Side-chain lessons from a minibinder for cob(I)yrinic acid a,c-diamide adenosyltransferase

The starting design was a 78-residue minibinder set against cob(I)yrinic acid a,c-diamide adenosyltransferase from Bacillota. All structures and binding effects described here were computed, and none is an experimental finding.

Target sequence: MDRRGLVLVYTGDGKGKTTAAMGLVLRAAGHDHRVLVVQFMKGQKTGEVEALRRFLPQVDVLQCGRDVFVDADNPDEIDIRLARDAFERVRLATSRGDYDLVILDELNVAVDYGLIPENAVLEMIEARDPSVSLVLTGRGASPKIQDVADLVSEVKEIKHHWRQGIPAQAGIEH

Starting binder sequence: MKELTLQKKDEKTAIAWLNGKKIGENLTREDVVKILKEEGINIVNIRDGKTGQLLMRILFKNLFSPEEIVDLVFELAQ

This is the structural model for those sequences.
Amino acid sequence: MDRRGLVLVYTGDGKGKTTAAMGLVLRAAGHDHRVLVVQFMKGQKTGEVEALRRFLPQVDVLQCGRDVFVDADNPDEIDIRLARDAFERVRLATSRGDYDLVILDELNVAVDYGLIPENAVLEMIEARDPSVSLVLTGRGASPKIQDVADLVSEVKEIKHHWRQGIPAQAGIEH
Amino acid sequence: MKELTLQKKDEKTAIAWLNGKKIGENLTREDVVKILKEEGINIVNIRDGKTGQLLMRILFKNLFSPEEIVDLVFELAQ
Repeated sequence: MDRRGLVLVYTGDGKGKTTAAMGLVLRAAGHDHRVLVVQFMKGQKTGEVEALRRFLPQVDVLQCGRDVFVDADNPDEIDIRLARDAFERVRLATSRGDYDLVILDELNVAVDYGLIPENAVLEMIEARDPSVSLVLTGRGASPKIQDVADLVSEVKEIKHHWRQGIPAQAGIEH
Repeated sequence: MKELTLQKKDEKTAIAWLNGKKIGENLTREDVVKILKEEGINIVNIRDGKTGQLLMRILFKNLFSPEEIVDLVFELAQ
């Protein structure tokens, strides 16, 4: 095995988790690595996916989810099915070594909300081709997933313009 | 780029748009597989049959086969 894949977790309540993961996509694409980006619980167009479509078409993208809030206490069956179907495809791709880098954007939230079983993620990590690097993003990352990760970064919210009544901005939040 | 949007119409047929233009309303599973294989599709959007709401967007080629995409249209969507 020429290279060992790493498991990275970006968690915490602050802004920057998805942005950091996209920086890794850019870096990996610059090395001609094979990259998959999966976004869970996202049903709207985002600037990062549009940029990948336009400027890095070699990066495969699966965006999965409805444009609605998911109730963590009582998620709709369709949202569970969407998350689990996307996750099953990721499990298969990582076990085969189809990509060098796989971004699982908001996977930590999907686990926290009970859409994807925690043990399924732990099993995916263990069963993956050893050359595959994974990046799991989202607030509320499970302690067990953090324990198996090679790197964990927590993004803390110190100050946010939303608390001052400034709305979400294109190019910053989406 | 060629963007295909698929929406289940009933248990046997789907509606398809290519780059925003409707190209069929009574497409069978075989019809959709043929389009996916022959038209050089780069982006697939899957909409819920009941609500028309976007469920999945797939930017590109290696994650799903055409047959798997058709399965998602008929089995994931309501």

The binder's fifth strand paired with the target's Val61 to Gly65 stretch through backbone hydrogen bonds. On one side, binder Leu55, Met56 and Phe64 lay among target Leu62, Cys64 and the helix carrying Leu82 and Arg89, where binder Glu68 made a salt bridge. On the other, binder Arg57 and Leu59 faced target Lys45, Val49 and Arg53. Each variant altered the binder and was compared with the reference, the best design up to that point.

1. With p.Met56Gln and p.Phe64Ile, predicted binding was reduced. Both original side chains had rested against target Leu62, and neither replacement did, although they still reached target Cys64 and Arg89, respectively. A polar amide and a shorter branched chain probably covered this hydrophobic spot less well. The starting design remained the reference.

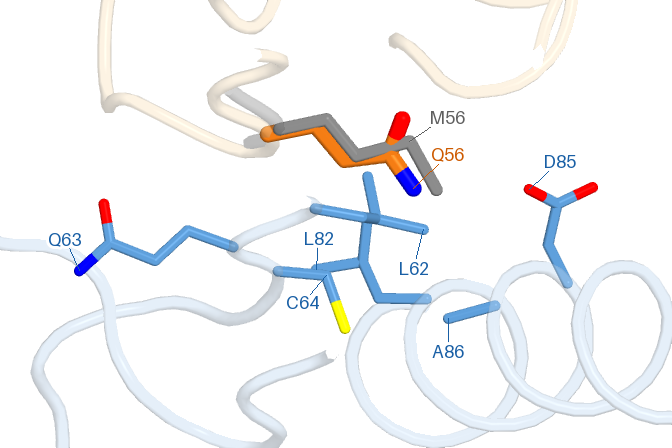
Binder p.Met56Gln near target Leu62, Cys64 and Leu82, with the old side chain gray, the new one orange and target residues blue. Only one of the repeated predictions is pictured each time, with dashes for its possible hydrogen bonds; the text goes by what most predictions agree on, which may be fewer bonds.

2. The substitutions p.Glu68Arg and p.Ala77Arg were computed to be strongly unfavorable. Reversing the charge at binder position 68 removed the salt bridge to target Arg89, while binder Arg77 only grazed target Ile78 and Arg81. Adding positive charge beside an arginine-bearing helix plausibly hurt, and both changes were dropped.

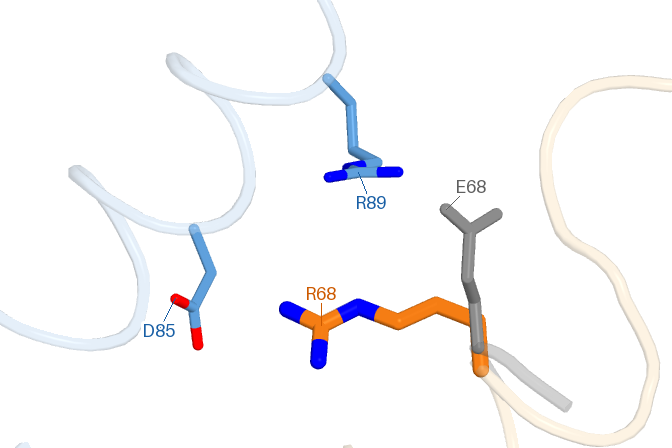
Binder p.Glu68Arg with target Asp85 and Arg89.

3. A variant carrying p.Gln53Arg and p.Leu72Phe was less likely to bind, by the model. Binder Gln53 had lain against target Arg66, a contact its like-charged replacement lost. Binder Phe72 came closer to target Asp85, but an aromatic ring offers a carboxylate little. The reference stood.

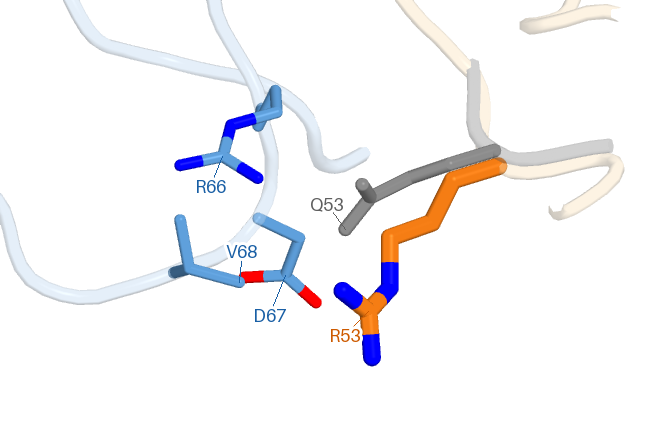
Binder p.Gln53Arg with target Arg66, Asp67 and Val68.

4. Together, p.Ile58Met and p.Lys61His improved predicted binding. Binder position 58 remained in marginal contact with target Val61 and Leu62, and binder His61 found no steady partner, so the substituted residues' contacts did not explain the result. The loop may have settled differently, since binder Phe60 now met target Pro57 and binder Asn62 hydrogen-bonded to target Asp60. This became the reference.

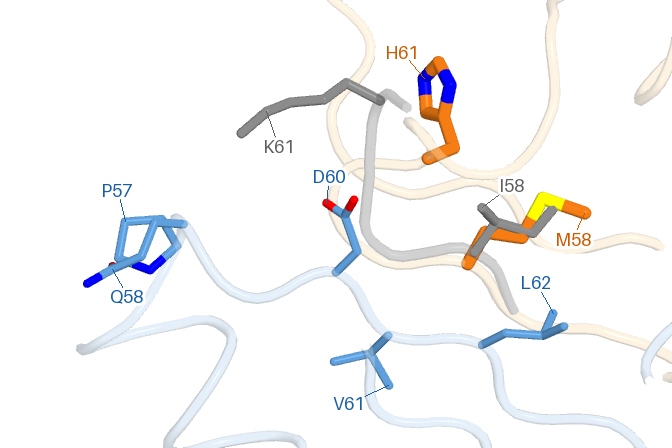
Binder p.Ile58Met and p.Lys61His beside target Pro57, Gln58, Asp60, Val61 and Leu62.

5. The pair p.Arg57Phe and p.Phe64Tyr was predicted to stabilize the complex. Binder Arg57 had placed a positive charge near target Lys45. Phenylalanine kept the backbone bond to target Gln63 and spread across target Lys45, Val49 and Val61, while binder Glu3 and Asn45 gained a salt bridge and a hydrogen bond to that lysine. Binder Tyr64 retained its predecessor's contacts. Relieved repulsion and better hydrophobic cover were likely causes, though neither substitution was tested alone. Both were carried forward.

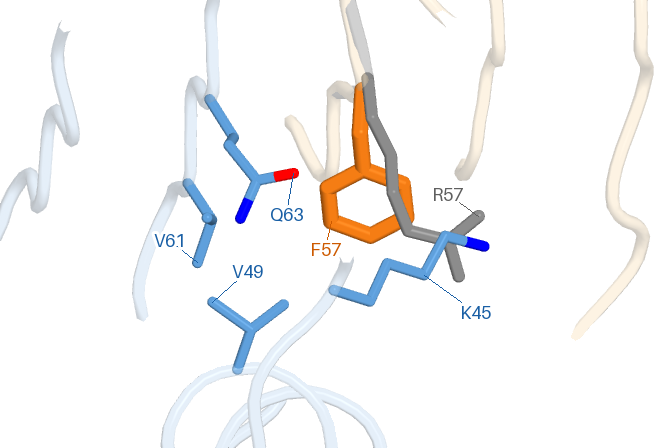
Binder p.Arg57Phe with target Lys45, Val49, Val61 and Gln63.

6. Introducing p.Leu54Tyr and p.Phe57Gln made the design less likely to bind, by the model. Binder position 54 stayed at the fringe of the interface. Binder Gln57 preserved the backbone bond but gave up the ring's packing on target Lys45, Val49 and Val61, suggesting that strand pairing alone could not replace that cover. Neither change was kept.

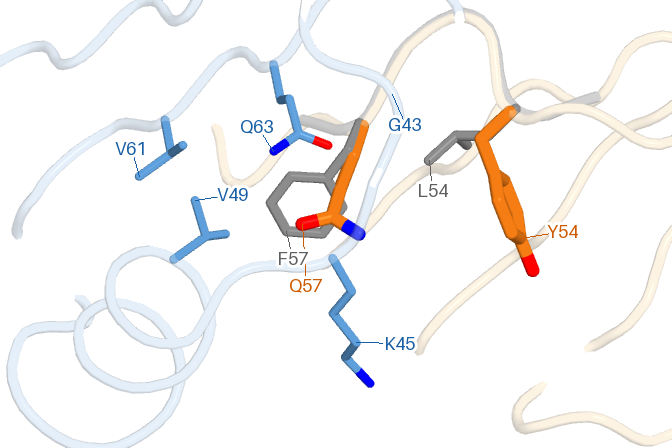
Binder p.Phe57Gln and p.Leu54Tyr with target Gly43, Lys45, Val49, Val61 and Gln63.

7. For p.Glu3Leu with p.Phe60Ala, predicted binding was greatly reduced. Leucine could not sustain binder Glu3's salt bridge to target Lys45, and binder Asn45 also let go of the lysine. Binder Ala60 sat closer to target Asp60, but removing the large ring may have cost the binder internal support. The variant was set aside.

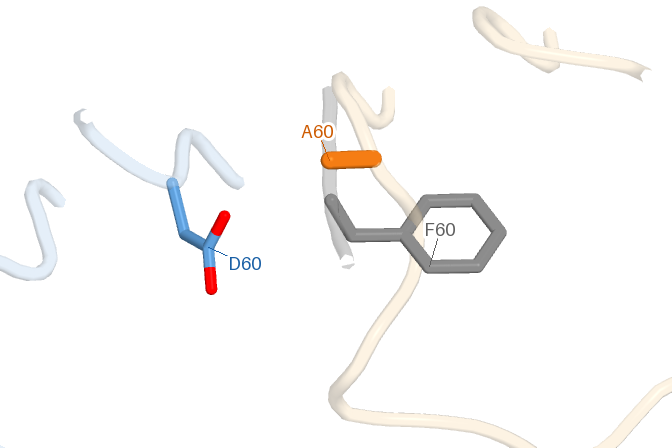
Binder p.Phe60Ala beside target Asp60.

8. Combining p.Phe57Glu and p.Tyr64Leu was computed to be unfavorable. Binder Glu57 formed a salt bridge with target Lys45, but the ring's hydrophobic contacts vanished, as did the bonds from binder Glu3 and Asn45 to that lysine. Binder Leu64 kept target Arg89 and lost Leu62. The new ion pair apparently just displaced an existing one, and the reference was retained.

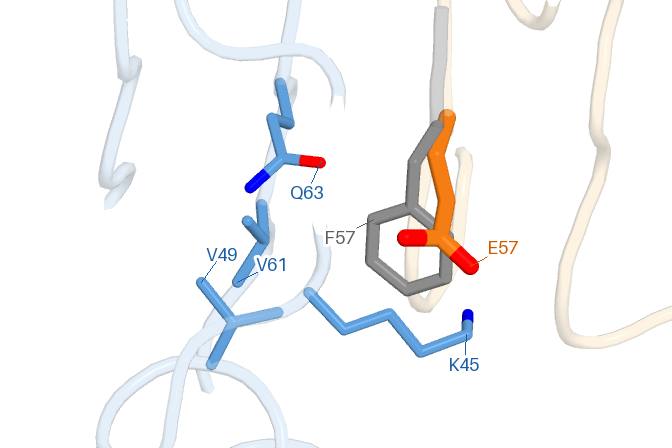
Binder p.Phe57Glu with target Lys45, Val49, Val61 and Gln63.

9. After p.Leu55Met and p.Met58Ile, the design was more likely to bind, by the model. Binder Met55 kept the backbone bond to target Gly65 and the packing on Ile78 and Leu82, while leaving Arg66. Binder Ile58, the starting residue restored, now rested on target Leu62, and binder Leu59 regained packing on target Val61. Flexible methionine and strand-favoring isoleucine may have seated the strand better. This became the reference, in which binder His61 hydrogen-bonded to target Asp60 and lay against Gln58.

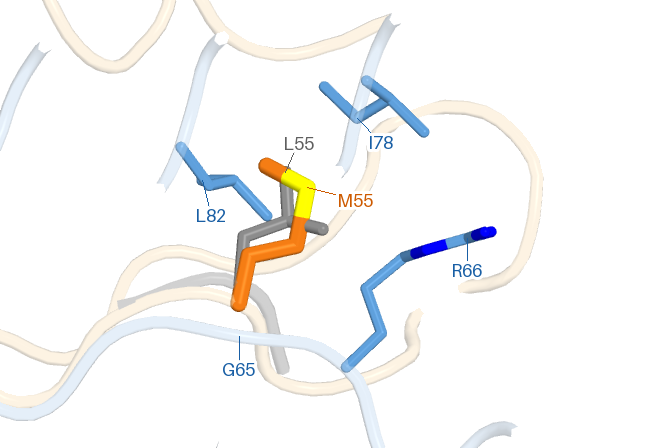
Binder p.Leu55Met with target Gly65, Arg66, Ile78 and Leu82.

10. The substitutions p.Met56Val and p.His61Asn were predicted to destabilize the complex. Binder Met56 had reached target Leu82, which the shorter valine only brushed. Binder Asn61, though able to form hydrogen bonds, made none of histidine's contacts with target Gln58 and Asp60. Either loss could have mattered, and both changes were discarded.

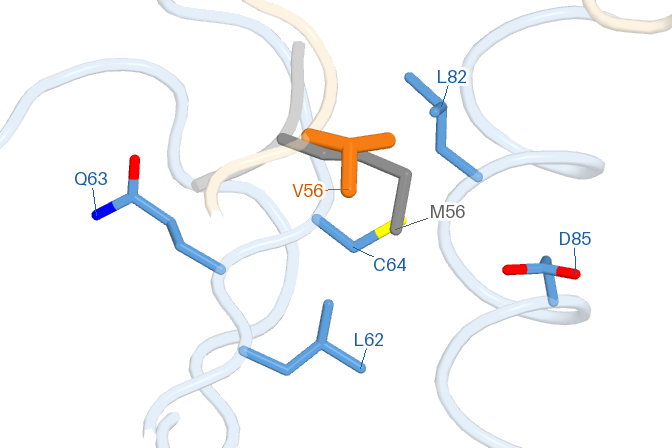
Binder p.Met56Val with target Leu62, Cys64 and Leu82.

11. With p.Phe57Gln and p.Leu76Ile, predicted binding was sharply reduced. Glutamine at binder position 57 again kept only the backbone bond, leaving the patch around target Val49 without its ring. Binder Ile76 still met target Leu82 and Asp85 but no longer packed against Arg81. Packing thus thinned on both sides of the paired strands, which may explain the large drop. The reference was unchanged.

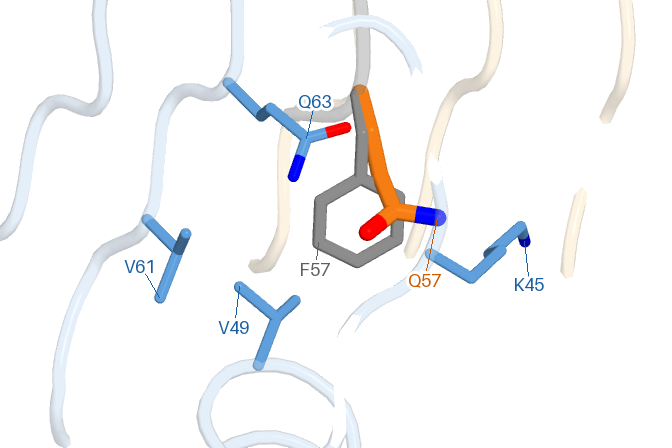
Binder p.Phe57Gln with target Lys45, Val49, Val61 and Gln63.

12. The pair p.Leu59Glu and p.His61Val was computed to be highly unfavorable. Binder Glu59 stayed paired with target Val61 but lost leucine's contact with target Arg53, forming no salt bridge despite their opposite charges. The new binder valine touched target Asp60 without histidine's hydrogen bonds. A charge probably suited the nonpolar site at 59 poorly, and neither change was adopted.

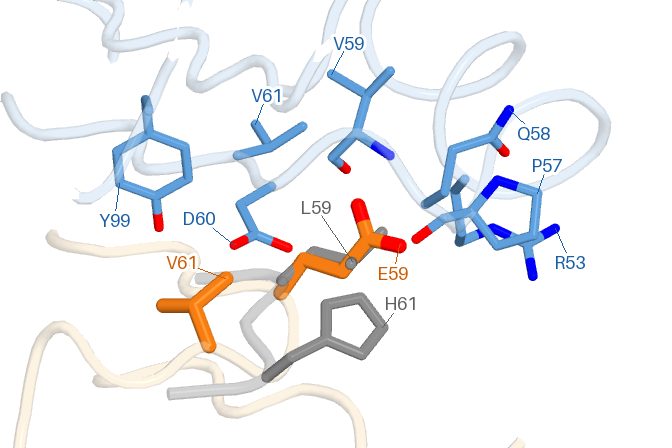
Binder p.Leu59Glu and p.His61Val with target Arg53, Gln58, Asp60 and Val61.

13. Pairing p.Leu59Phe with p.His61Asp left the design much less likely to bind, by the model. Binder Phe59 kept target Arg53 and the backbone bond, but stopped packing on target Val61. Binder Asp61 hardly reached target Asp60, plausibly because their like charges repelled where histidine had made hydrogen bonds. The reference stayed in place.

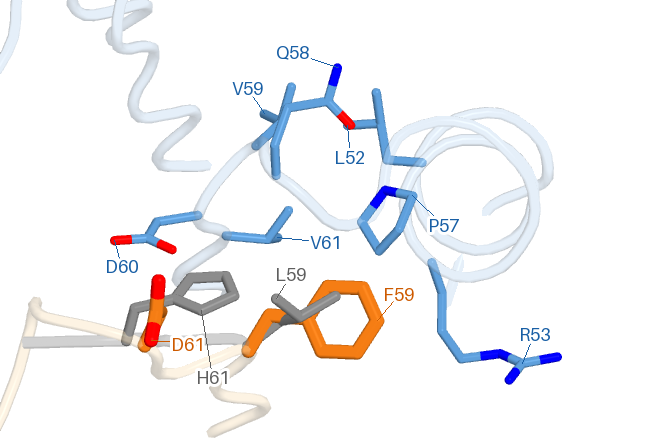
Binder p.Leu59Phe and p.His61Asp with target Arg53, Gln58, Asp60 and Val61.

14. Together, p.Leu59Ile and p.His61Ser were predicted to destabilize the complex severely. Binder Ile59 preserved leucine's contacts with target Arg53 and Val61, whereas binder Ser61 only skimmed target Asp60 and Tyr99. This pointed toward the missing histidine, although isoleucine's different shape could also have contributed. The variant was not kept.

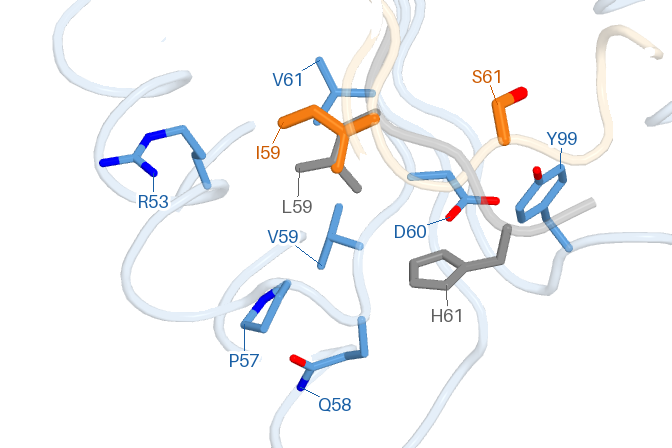
Binder p.Leu59Ile and p.His61Ser with target Arg53, Asp60, Val61 and Tyr99.

15. For p.His61Met with p.Gln78His, predicted binding was greatly reduced. Binder Met61, whose side chain has no hydrogen-bond donor, found no steady partner in place of target Gln58 and Asp60. Binder His78 also loosened glutamine's contact with target Ile78. The result again suggested a role for His61 without isolating it, and the reference held.

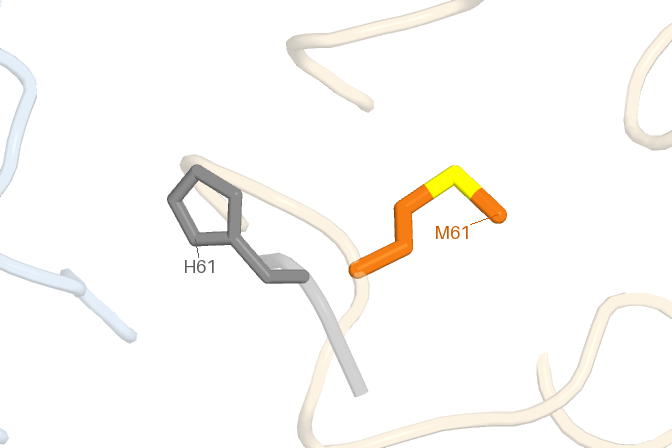
Binder p.His61Met, with the old binder laid onto the new pose and no target residue close enough to be drawn.

The best design overall was variant 9, which carried p.Leu55Met, p.Arg57Phe, p.Lys61His and p.Phe64Tyr relative to the start. Its predicted binding was greatly improved, and its interface was modelled with confidence.

Final binder sequence: MKELTLQKKDEKTAIAWLNGKKIGENLTREDVVKILKEEGINIVNIRDGKTGQLMMFILFHNLYSPEEIVDLVFELAQ

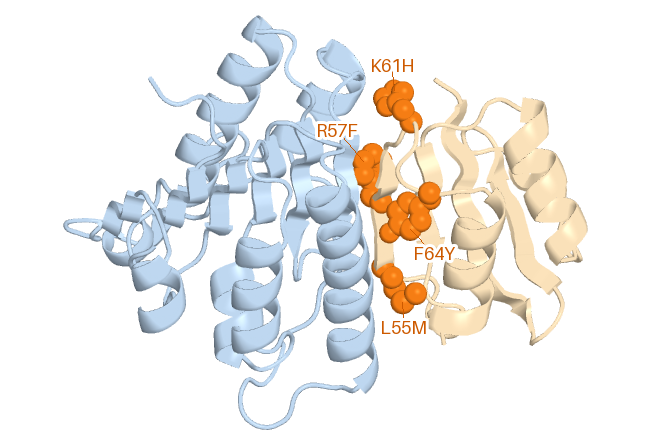
The final complex, with the target pale blue, the binder pale orange and side chains that differ from the start as orange spheres.

Because substitutions came in pairs, preferences at single positions remained inferences. The predictions favored a binder strand paired with target Val61, Gln63 and Gly65 and dressed with hydrophobic side chains: methionines at binder 55 and 56 toward target Leu82, phenylalanine at 57 over target Lys45, Val49 and Val61, isoleucine at 58 on target Leu62, and leucine at 59 against target Arg53 and Val61. Around this core, they favored binder glutamates at 3 and 68 for target Lys45 and Arg89, histidine at 61 for target Asp60, an aromatic ring at 64 on target Arg89, and leucine at 76 along the same helix. They argued against positive charge facing target Lys45, Arg66 or Arg89, against polar or shortened side chains in the hydrophobic core, and against replacing binder His61 with any of the residues tried in variants 10 and 12 to 15.